The target is the DNA-binding protein HU-beta.

Target sequence: MNQRELAWQVAKQLDYNKADVEEIIDCFLRNITTAMAAGEKVRLVGFGIFETHNRAGREGRNPQTGEKIFIPETKTPAFIAGRVLKDAVKHTPQTETPPLS

Starting antibody Fv, numbered sequentially along each chain: VH: EVQLQESGPSLVKPSQTLSLTCSVTGDYITFALWSWIRKFPGNKLEYMGYITYKGKTKYHPSLKSRISITRDTSKNQYYLQLNSVTTEDTATYYCAREPLDYWGQGTSVTVSS VL: DIVLTQSPATLSVTPGDSVSLSCRASQSVDFLLHWYQQKSHESPRLLIKYISSRASGIPSRFSGSGSGTDFTLSINSVETEDFGMYFCQQDEKRISTFGGGTKLEIK

In silico complex, binder last:
């Protein structure tokens, strides 16, 4: 499922204009990207957390030559899934309502 | 695994109300969009309508005056009611989850005196 | 209402043949065109969604193509298990419509 297909599903469920939903989703993702690039976390209650992990620069070795190399600091985007999302993926029983309200 | 099963009468008299139940296992009906489709003799499919995860409904325009789709979230079931049936409502009735990737096995309904 | 016209109505082939089934819409359905297979005494089975995306578990011999109003389901090297009815569906409107179907039968 791609972003346009997801937007169409959302538009159908809410009876909204599909082009407007596409724009909303695009803007939503751009705001997450901007926040993460600034080092902020984006916490979506009942879904998960978007955050950036930093890895410090370190010294390593070329496994082919044995020469010392510097592995520079990197920033890696990450998503930490919440309990409800994890449970839904594991085929959670019908005892609870979805938390995304 | 998501499973749907239709249940209800196989024979209904003209002018009566057809009532069908869809029992869903392996998913919550509050999580998806659920539809009723029927197949007429001669292999013609008609999309009758749907109910959303929040309980909103949309119906085929030709059925709008006599169709009702409802649900009971505590039983994980949703329902079809079709009022004032005629012999033209004789069909196999299916319940399905959108985007129509899971279907019930279908139930044959005959409208006859 | 959006009318979907499928052709041919019946297609008689020998296993191993490659075939194309046509679906034509009375107005644009954008990317919201799907294909189903229905064998005797079975429920419809989703084959292709959004013009060209195979549904889970569908063999690669099935493929979809087209745009706007003209769509094609292709079956490369038909197998004996492929005989049955094939339907297209538009999902552009809140209430979908289906094509009249193509029967794929053994020659």
């Amino acid at each position: 499922m791609n972003q346009r297909e997801l937007a169409w599903q959302v538009a159908k469920q809410l009876d909204y204009n599909k082009a407007d939903v596409e724009e909303i989703i695009d803007c939503f993702l751009r705001n997450i990207t901007t926040a993460m690039a600034a080092g902020e976390k984006v916490r979506l209650v009942g879904f998960g957390i978007f955050e950036t992990h930093n890895r410090a620069g370190r010294e390593g070795r070329n496994p082919q030559t044995g020469e010392k190399i510097f592995i520079p600091e990197t920033k890696t985007p990450a998503f930490i899934a919440g309990r409800v999302l994890k449970d839904a993926v594991k085929h959670t029983p019908q005892t609870e309502t979805p938390p995304l309200s | 695994e998501v499973q749907l099963q239709e249940s209800g009468p196989s024979l209904v008299k003209p002018s009566q109300t057809l009532s069908l139940t869809c029992s869903v296992t392996g998913d919550y009906i509050t999580f998806a969009l659920w539809s009723w489709i029927r197949k007429f003799p001669g292999n013609k499919l008609e999309y009758m309508g749907y109910i959303t995860y929040k309980g909103k409904t949309k119906y085929h325009p030709s059925l709008k005056s006599r169709i009702s789709i409802t649900r009971d979230t505590s039983k994980n079931q949703y329902y079809l009611q079709l009022n004032s049936v005629t012999t033209e409502d004789t069909a196999t009735y299916y319940c399905a989850r959108e985007p129509l990737d899971y279907w019930g096995q279908g139930t044959s309904v005959t409208v006859s005196s | 209402d959006i009318v979907l016209t499928q052709s041919p109505a019946t297609l008689s082939v020998t296993p191993g043949d490659s075939v194309s089934l046509s679906c034509r819409a009375s107005q644009s359905v954008d990317f919201l065109l799907h294909w189903y297979q229905q064998k005797s005494h079975e429920s419809p089975r989703l084959l292709i969604k959004y013009i060209s995306s195979r549904a889970s578990g569908i063999p690669s011999r099935f493929s979809g193509s087209g745009s706007g109003t003209d769509f094609t389901l292709s079956i490369n090297s038909v197998e004996t298990e492929d005989f049955g009815m094939y339907f297209c569906q538009q999902d552009e409107k809140r209430i979908s419509t289906f094509g009249g179907g193509t029967k794929l039968e053994i020659k």

Every structure here, and every gain, loss or tie, is a computed estimate rather than a measurement.

The first step combined VH Y28L and Y53N with VL F31L and Y50H. VH Y28 had no stable contact, VH Y53 lay against target Q13, and the two VL rings covered target R4 and E5, with Y50 also hydrogen-bonding to Q9. The variant ranked far worse than its parent, the starting design. It had no reliable pose, perhaps because three contacting rings were lost or shrunk at once.

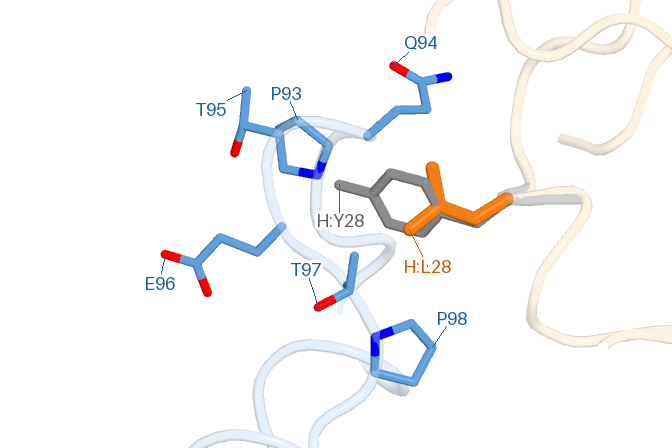
VH Y28L overlaid on the parent's pose near target P93 to P98, with the old side chain gray, the new one orange and target residues blue. These views use one predicted model apiece and draw its polar contacts as dashes; the description keeps to bonds found in a majority of the models.

Next came VH Y28N, T30V and Y50W with VL S53N. VH Y50 rested on target K12, VL S53 grazed target E5, and the other two made no lasting contact. Predicted binding was reduced. No pose was dependable, though tryptophan may have crowded K12.

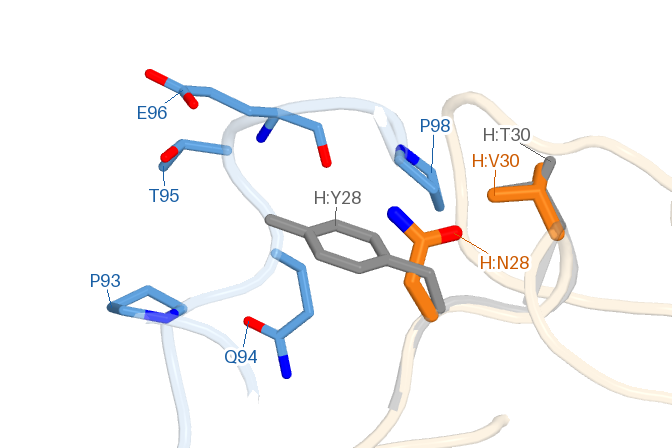
VH Y28N and T30V overlaid on the parent's pose near target P93 to E96 and P98.

VH L33Y was then tried with VL D30W and E92Y. The leucine sat against target K12 and Q13, while VL D30 brushed target K18 and VL E92 formed a salt bridge with it. The modelled interaction became much weaker and could not be placed confidently. Removing two acids beside a lysine while adding three bulky rings was a plausible cause.

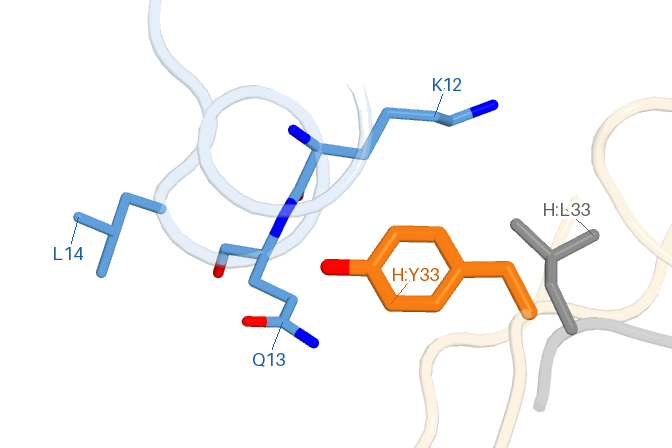
VH L33Y beside target K12, Q13 and L14.

Step four joined VH T30W and K58H to VL R94N. VH T30 was free, but VH K58 and VL R94 both paired with target D15, the arginine also touching K12 and bonding to the backbone of A11 and Y16. This scored below the parent. The pose was uncertain, possibly because D15 had lost both positive partners.

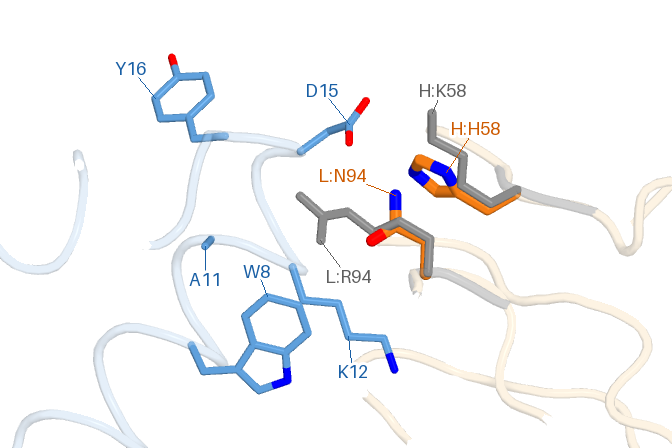
VL R94N and VH K58H overlaid on the parent's pose around target K12, D15 and Y16.

In step five, VH Y53I, K58R and E98F accompanied VL Y50F. The old residues respectively touched target Q13, paired with D15, paired with K12, and contacted E5 and Q9. The design ranked better and became the parent.

In a shifted pose, VH F98 spread across target W8, Q9, K12 and Q13, and VL F50 covered E5 and W8. VH I53 lay on target Q13 and L14, with a main-chain hydrogen bond to Q13. VH R58 kept the D15 bridge and VH K56 added another, while VL R94 lost its bonds to A11 and Y16. Burying the helix face probably outweighed the lost K12 bridge, though no replacement was tested alone.

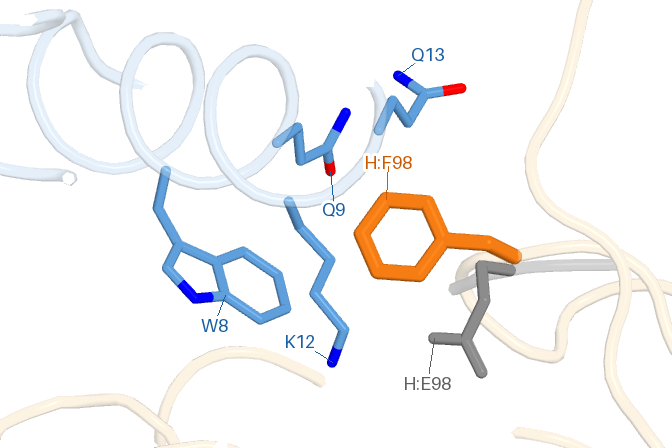
VH E98F against target W8, Q9, K12 and Q13, with the old binder overlaid on the new pose.

The next replacements were VH A32T, K54R and P99L. The alanine scarcely reached target Q13, the lysine leaned on L14, and the proline had no regular partner. Predicted binding improved, and all three were kept. VH T32 hydrogen-bonded to target Q13, VH R54 added packing and a hydrogen bond at Y16, and VH L99 reached W8. Each seemed to extend an existing patch.

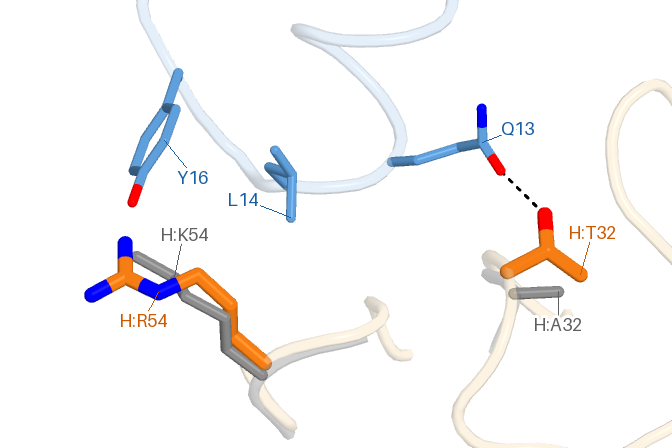
VH K54R and A32T near target Q13, L14 and Y16, with the old binder overlaid on the new pose.

Step seven brought VH L33K with VL D30S, F50P and S53Y. VH L33 still lay on target K12 and Q13. VL D30 now paired with target R4, VL F50 covered E5, W8 and Q9, and VL S53 skimmed E5. The set was expected to reduce affinity sharply. No credible pose emerged; a lysine facing K12 and the loss of the ring were both suspects.

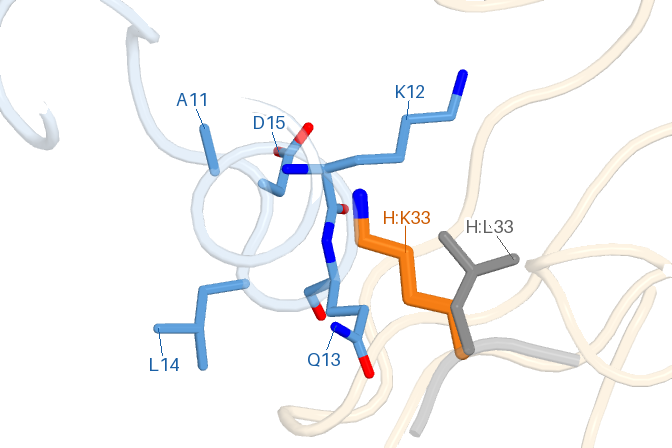
VH L33K overlaid on the parent's pose beside target A11 to D15.

VH F31E and R58K followed, with VL F50V. These altered a glancing contact with target Q13, the bridge to D15 and the ring over E5, W8 and Q9. The variant fell far below the parent, with its pose unresolved. Since lysine at VH 58 had paired with D15 before, the small valine or the added acid seemed likelier causes.

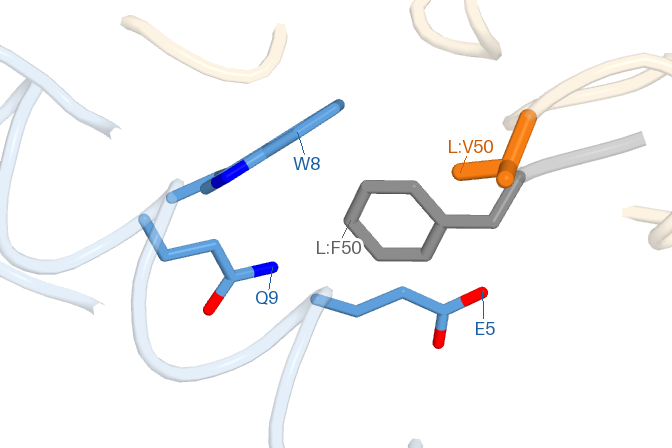
VL F50V beside target E5, W8 and Q9.

Step nine comprised VH Y28L, F31N and T32E with VL D91V. VH Y28 remained free, VH F31 grazed target Q13, VH T32 bonded to it, and VL D91 rested on target W8. Predicted binding dropped steeply. Without a trustworthy pose, the cause stayed unclear.

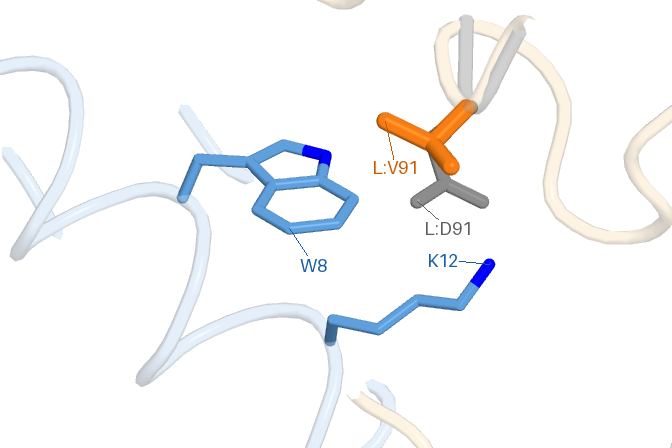
VL D91V overlaid on the parent's pose near target W8 and K12.

Then VH L33I, T52G and K56D were combined with VL L32P. VH L33 contacted target K12 and Q13, VH T52 lightly touched those and D15, VH K56 lay on D15, and VL L32 on W8. The result ranked far worse. VH I33 and VL P32 kept their partners, but VH G52 and D56 had none. VH Y50 left target K12, and VH I53 lost its main-chain bond and its contact with L14. Glycine may have loosened CDR-H2 while aspartate repelled D15.

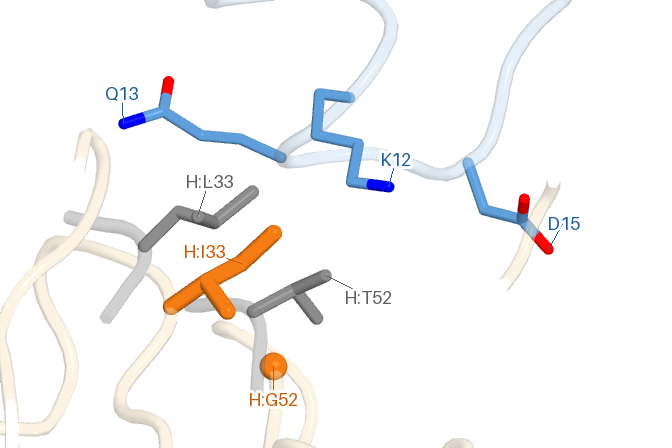
VH L33I and T52G near target K12, Q13 and D15.

Step eleven introduced VH T32R and L99F with VL L32F, replacing the threonine bonded to target Q13 and two leucines on W8. The modelled interaction weakened greatly. The arginine hardly reached Q13. Both new rings touched W8, and VL F32 also reached target K18, but VL F31 lost W8 and VL F50 lost Q9. The extra bulk probably displaced neighbouring rings.

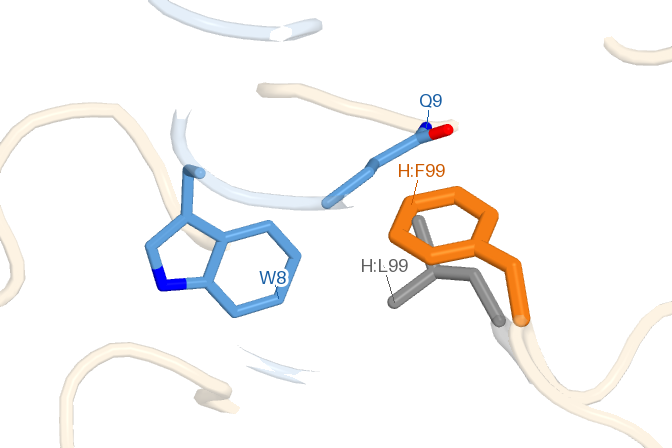
VH L99F beside target W8 and Q9.

VH Y28L and T32E returned, this time with VL R94Q. VH Y28 was uninvolved, VH T32 bonded to target Q13, and VL R94 paired with target D15 and made a backbone hydrogen bond with K12. Predicted binding was essentially unchanged, and the parent stayed. VH E32 and VL Q94 preserved the hydrogen bonds, while the salt bridge and the bond from VH R54 to target Y16 disappeared. That bridge was apparently dispensable with VH R58 still available to D15.

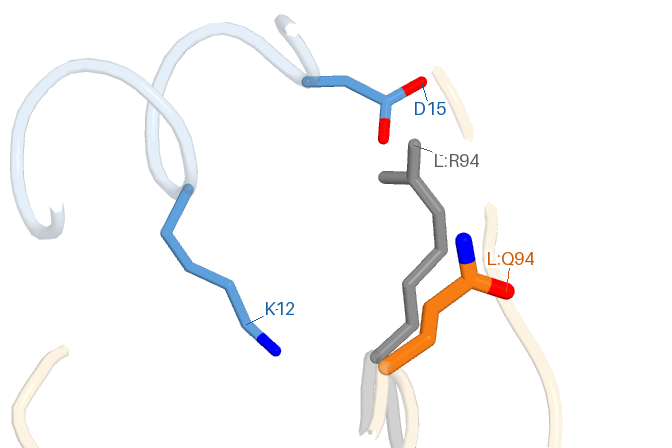
VL R94Q near target K12 and D15.

Step thirteen paired VL R94Q with VL S53T and VH K56I. Alongside the arginine's contacts with target K12 and D15, VL S53 grazed E5 and VH K56 lay on D15. These replacements were expected to enhance affinity, and gave the new parent. VL Q94 kept the backbone bond, VH I56 packed against D15, and VL T53 made no consistent contact. VH Y50 gained a hydrogen bond to target K12, and VH R54 traded its Y16 bond for one to the L14 backbone. Given the preceding tie, a better-seated CDR-H2 was a likelier explanation than the glutamine alone.

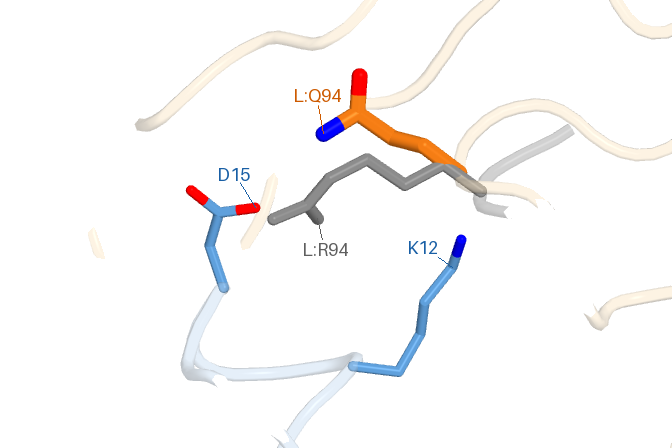
VL R94Q shown with target K12 and D15.

Next, VH T52I and F98Q went in with VL F50Y. The threonine skimmed target K12, Q13 and D15, VH F98 spanned W8, Q9, K12 and Q13, and VL F50 covered E5, W8 and Q9. The variant scored far below the parent. VH I52 packed on Q13, L14 and D15 and VL Y50 bonded to Q9, but VH Q98 offered only a hydrogen bond to Q13. VH T32 and Y50 also lost their hydrogen bonds. Polar contacts seemed a poor substitute for the central ring.

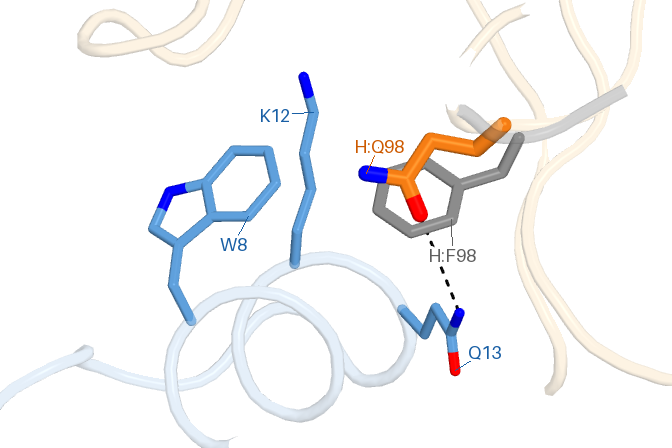
VH F98Q near target W8, K12 and Q13, with the old binder overlaid on the new pose.

Step fifteen combined VH F31S and R54S with VL F31Y and F50W. VH F31 brushed target Q13, VH R54 held L14 and Y16, and the VL rings shared E5 and W8, flanked by R4 and Q9. Predicted binding was greatly reduced. VL W50 extended to target M1, and VL Y31 bonded to the R4 backbone but left W8. VH S54 scarcely met L14, and VH Y50 lost its K12 bond. Losing the arginine's reach may have outweighed the additions.

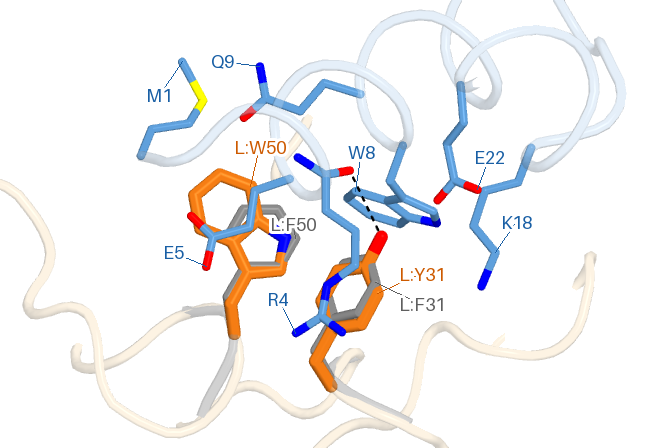
VL F31Y and F50W near target M1, R4, E5, W8 and Q9, with the old binder overlaid on the new pose.

VH F31N and R58Y were then tried with VL L32Q, at positions that respectively grazed target Q13, paired with D15 and lay on W8. The design ranked worse. All three kept their partners, but VH Y58 gave D15 a neutral hydrogen bond in place of the salt bridge, and VH Y50 and R54 lost their bonds to K12 and L14. D15 probably preferred a charge, and W8 a nonpolar neighbour.

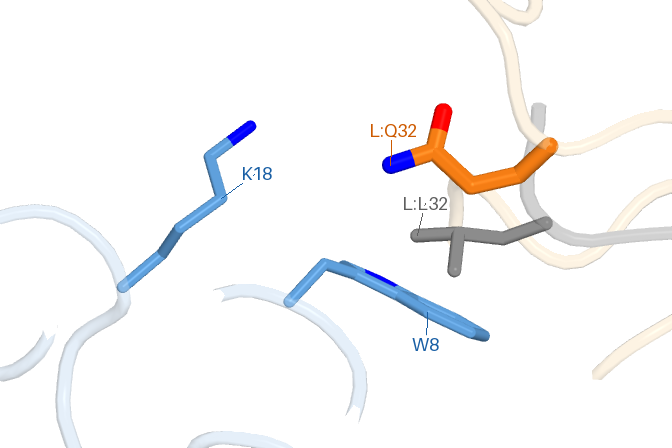
VL L32Q near target W8 and K18.

Step seventeen brought VH T32Y, I56V and F98Y with VL D30T. The old residues bonded to target Q13, lay on D15, spanned the helix from W8 to Q13, and paired with R4, respectively. The modelled interaction got weaker. VH V56 stayed on D15, but VH Y32 lost the Q13 bond and VL T30 swapped the R4 bridge for contact with W8. VH Y98, VH L99 and VL F50 all left W8, which may have cost most. As in steps fourteen and sixteen, target K12 gained a bridge to VL D91 while losing its bond to VH Y50.

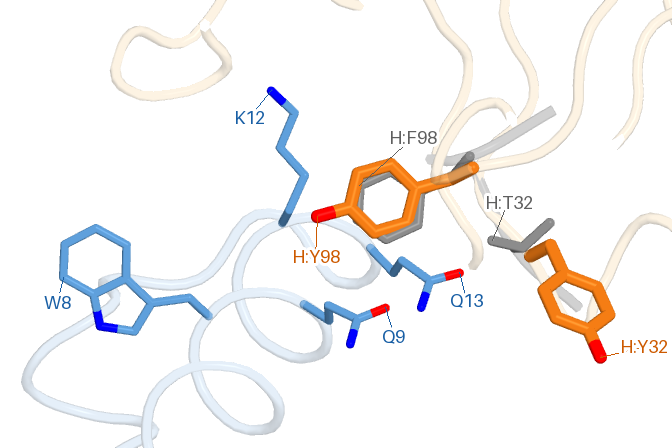
VH F98Y and T32Y near target W8, Q9, K12 and Q13.

The best design came from step thirteen and ranked far better than the start, with a moderately confident predicted interface. It carried VH A32T, Y53I, K54R, K56I, K58R, E98F and P99L, and VL Y50F, S53T and R94Q.

Final sequences: VH: EVQLQESGPSLVKPSQTLSLTCSVTGDYITFTLWSWIRKFPGNKLEYMGYITIRGITRYHPSLKSRISITRDTSKNQYYLQLNSVTTEDTATYYCARFLLDYWGQGTSVTVSS VL: DIVLTQSPATLSVTPGDSVSLSCRASQSVDFLLHWYQQKSHESPRLLIKFISTRASGIPSRFSGSGSGTDFTLSINSVETEDFGMYFCQQDEKQISTFGGGTKLEIK

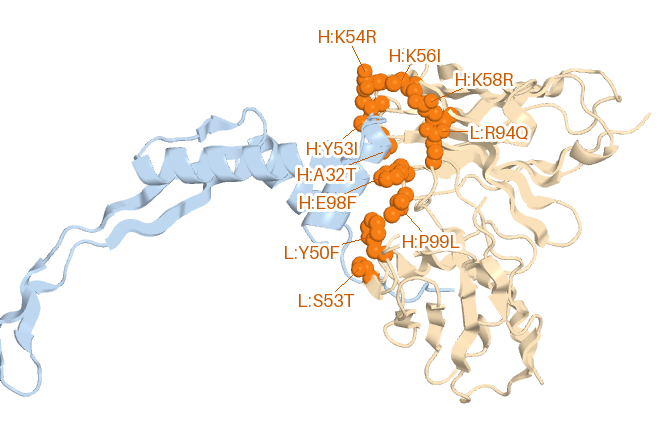
The final complex, with the target pale blue, the binder pale orange and side chains that differ from the start as orange spheres.

With the caveat that replacements always came in groups, the predictions favored close, largely nonpolar cover of the target helix from R4 to Q13, especially W8. That meant phenylalanines at VH 98, VL 31 and VL 50, leucines at VH 33, VH 99 and VL 32, and VL D91 alongside. Target Q13 suited a hydrogen-bonding side chain at VH 32 and isoleucine at VH 53, while K12 was held by VH Y50 and a backbone bond with VL 94. Around L14, D15 and Y16, the favored residues were arginines at VH 54 and 58 and isoleucine at VH 56, with aspartate at VL 30 meeting R4 at the other end.

The predictions argued against enlarging, shrinking or adding polarity to the side chains over W8, placing like charges beside K12 or D15, and leaving D15 without a positive partner. Restoring a salt bridge to K12 never compensated for disturbed contacts around it.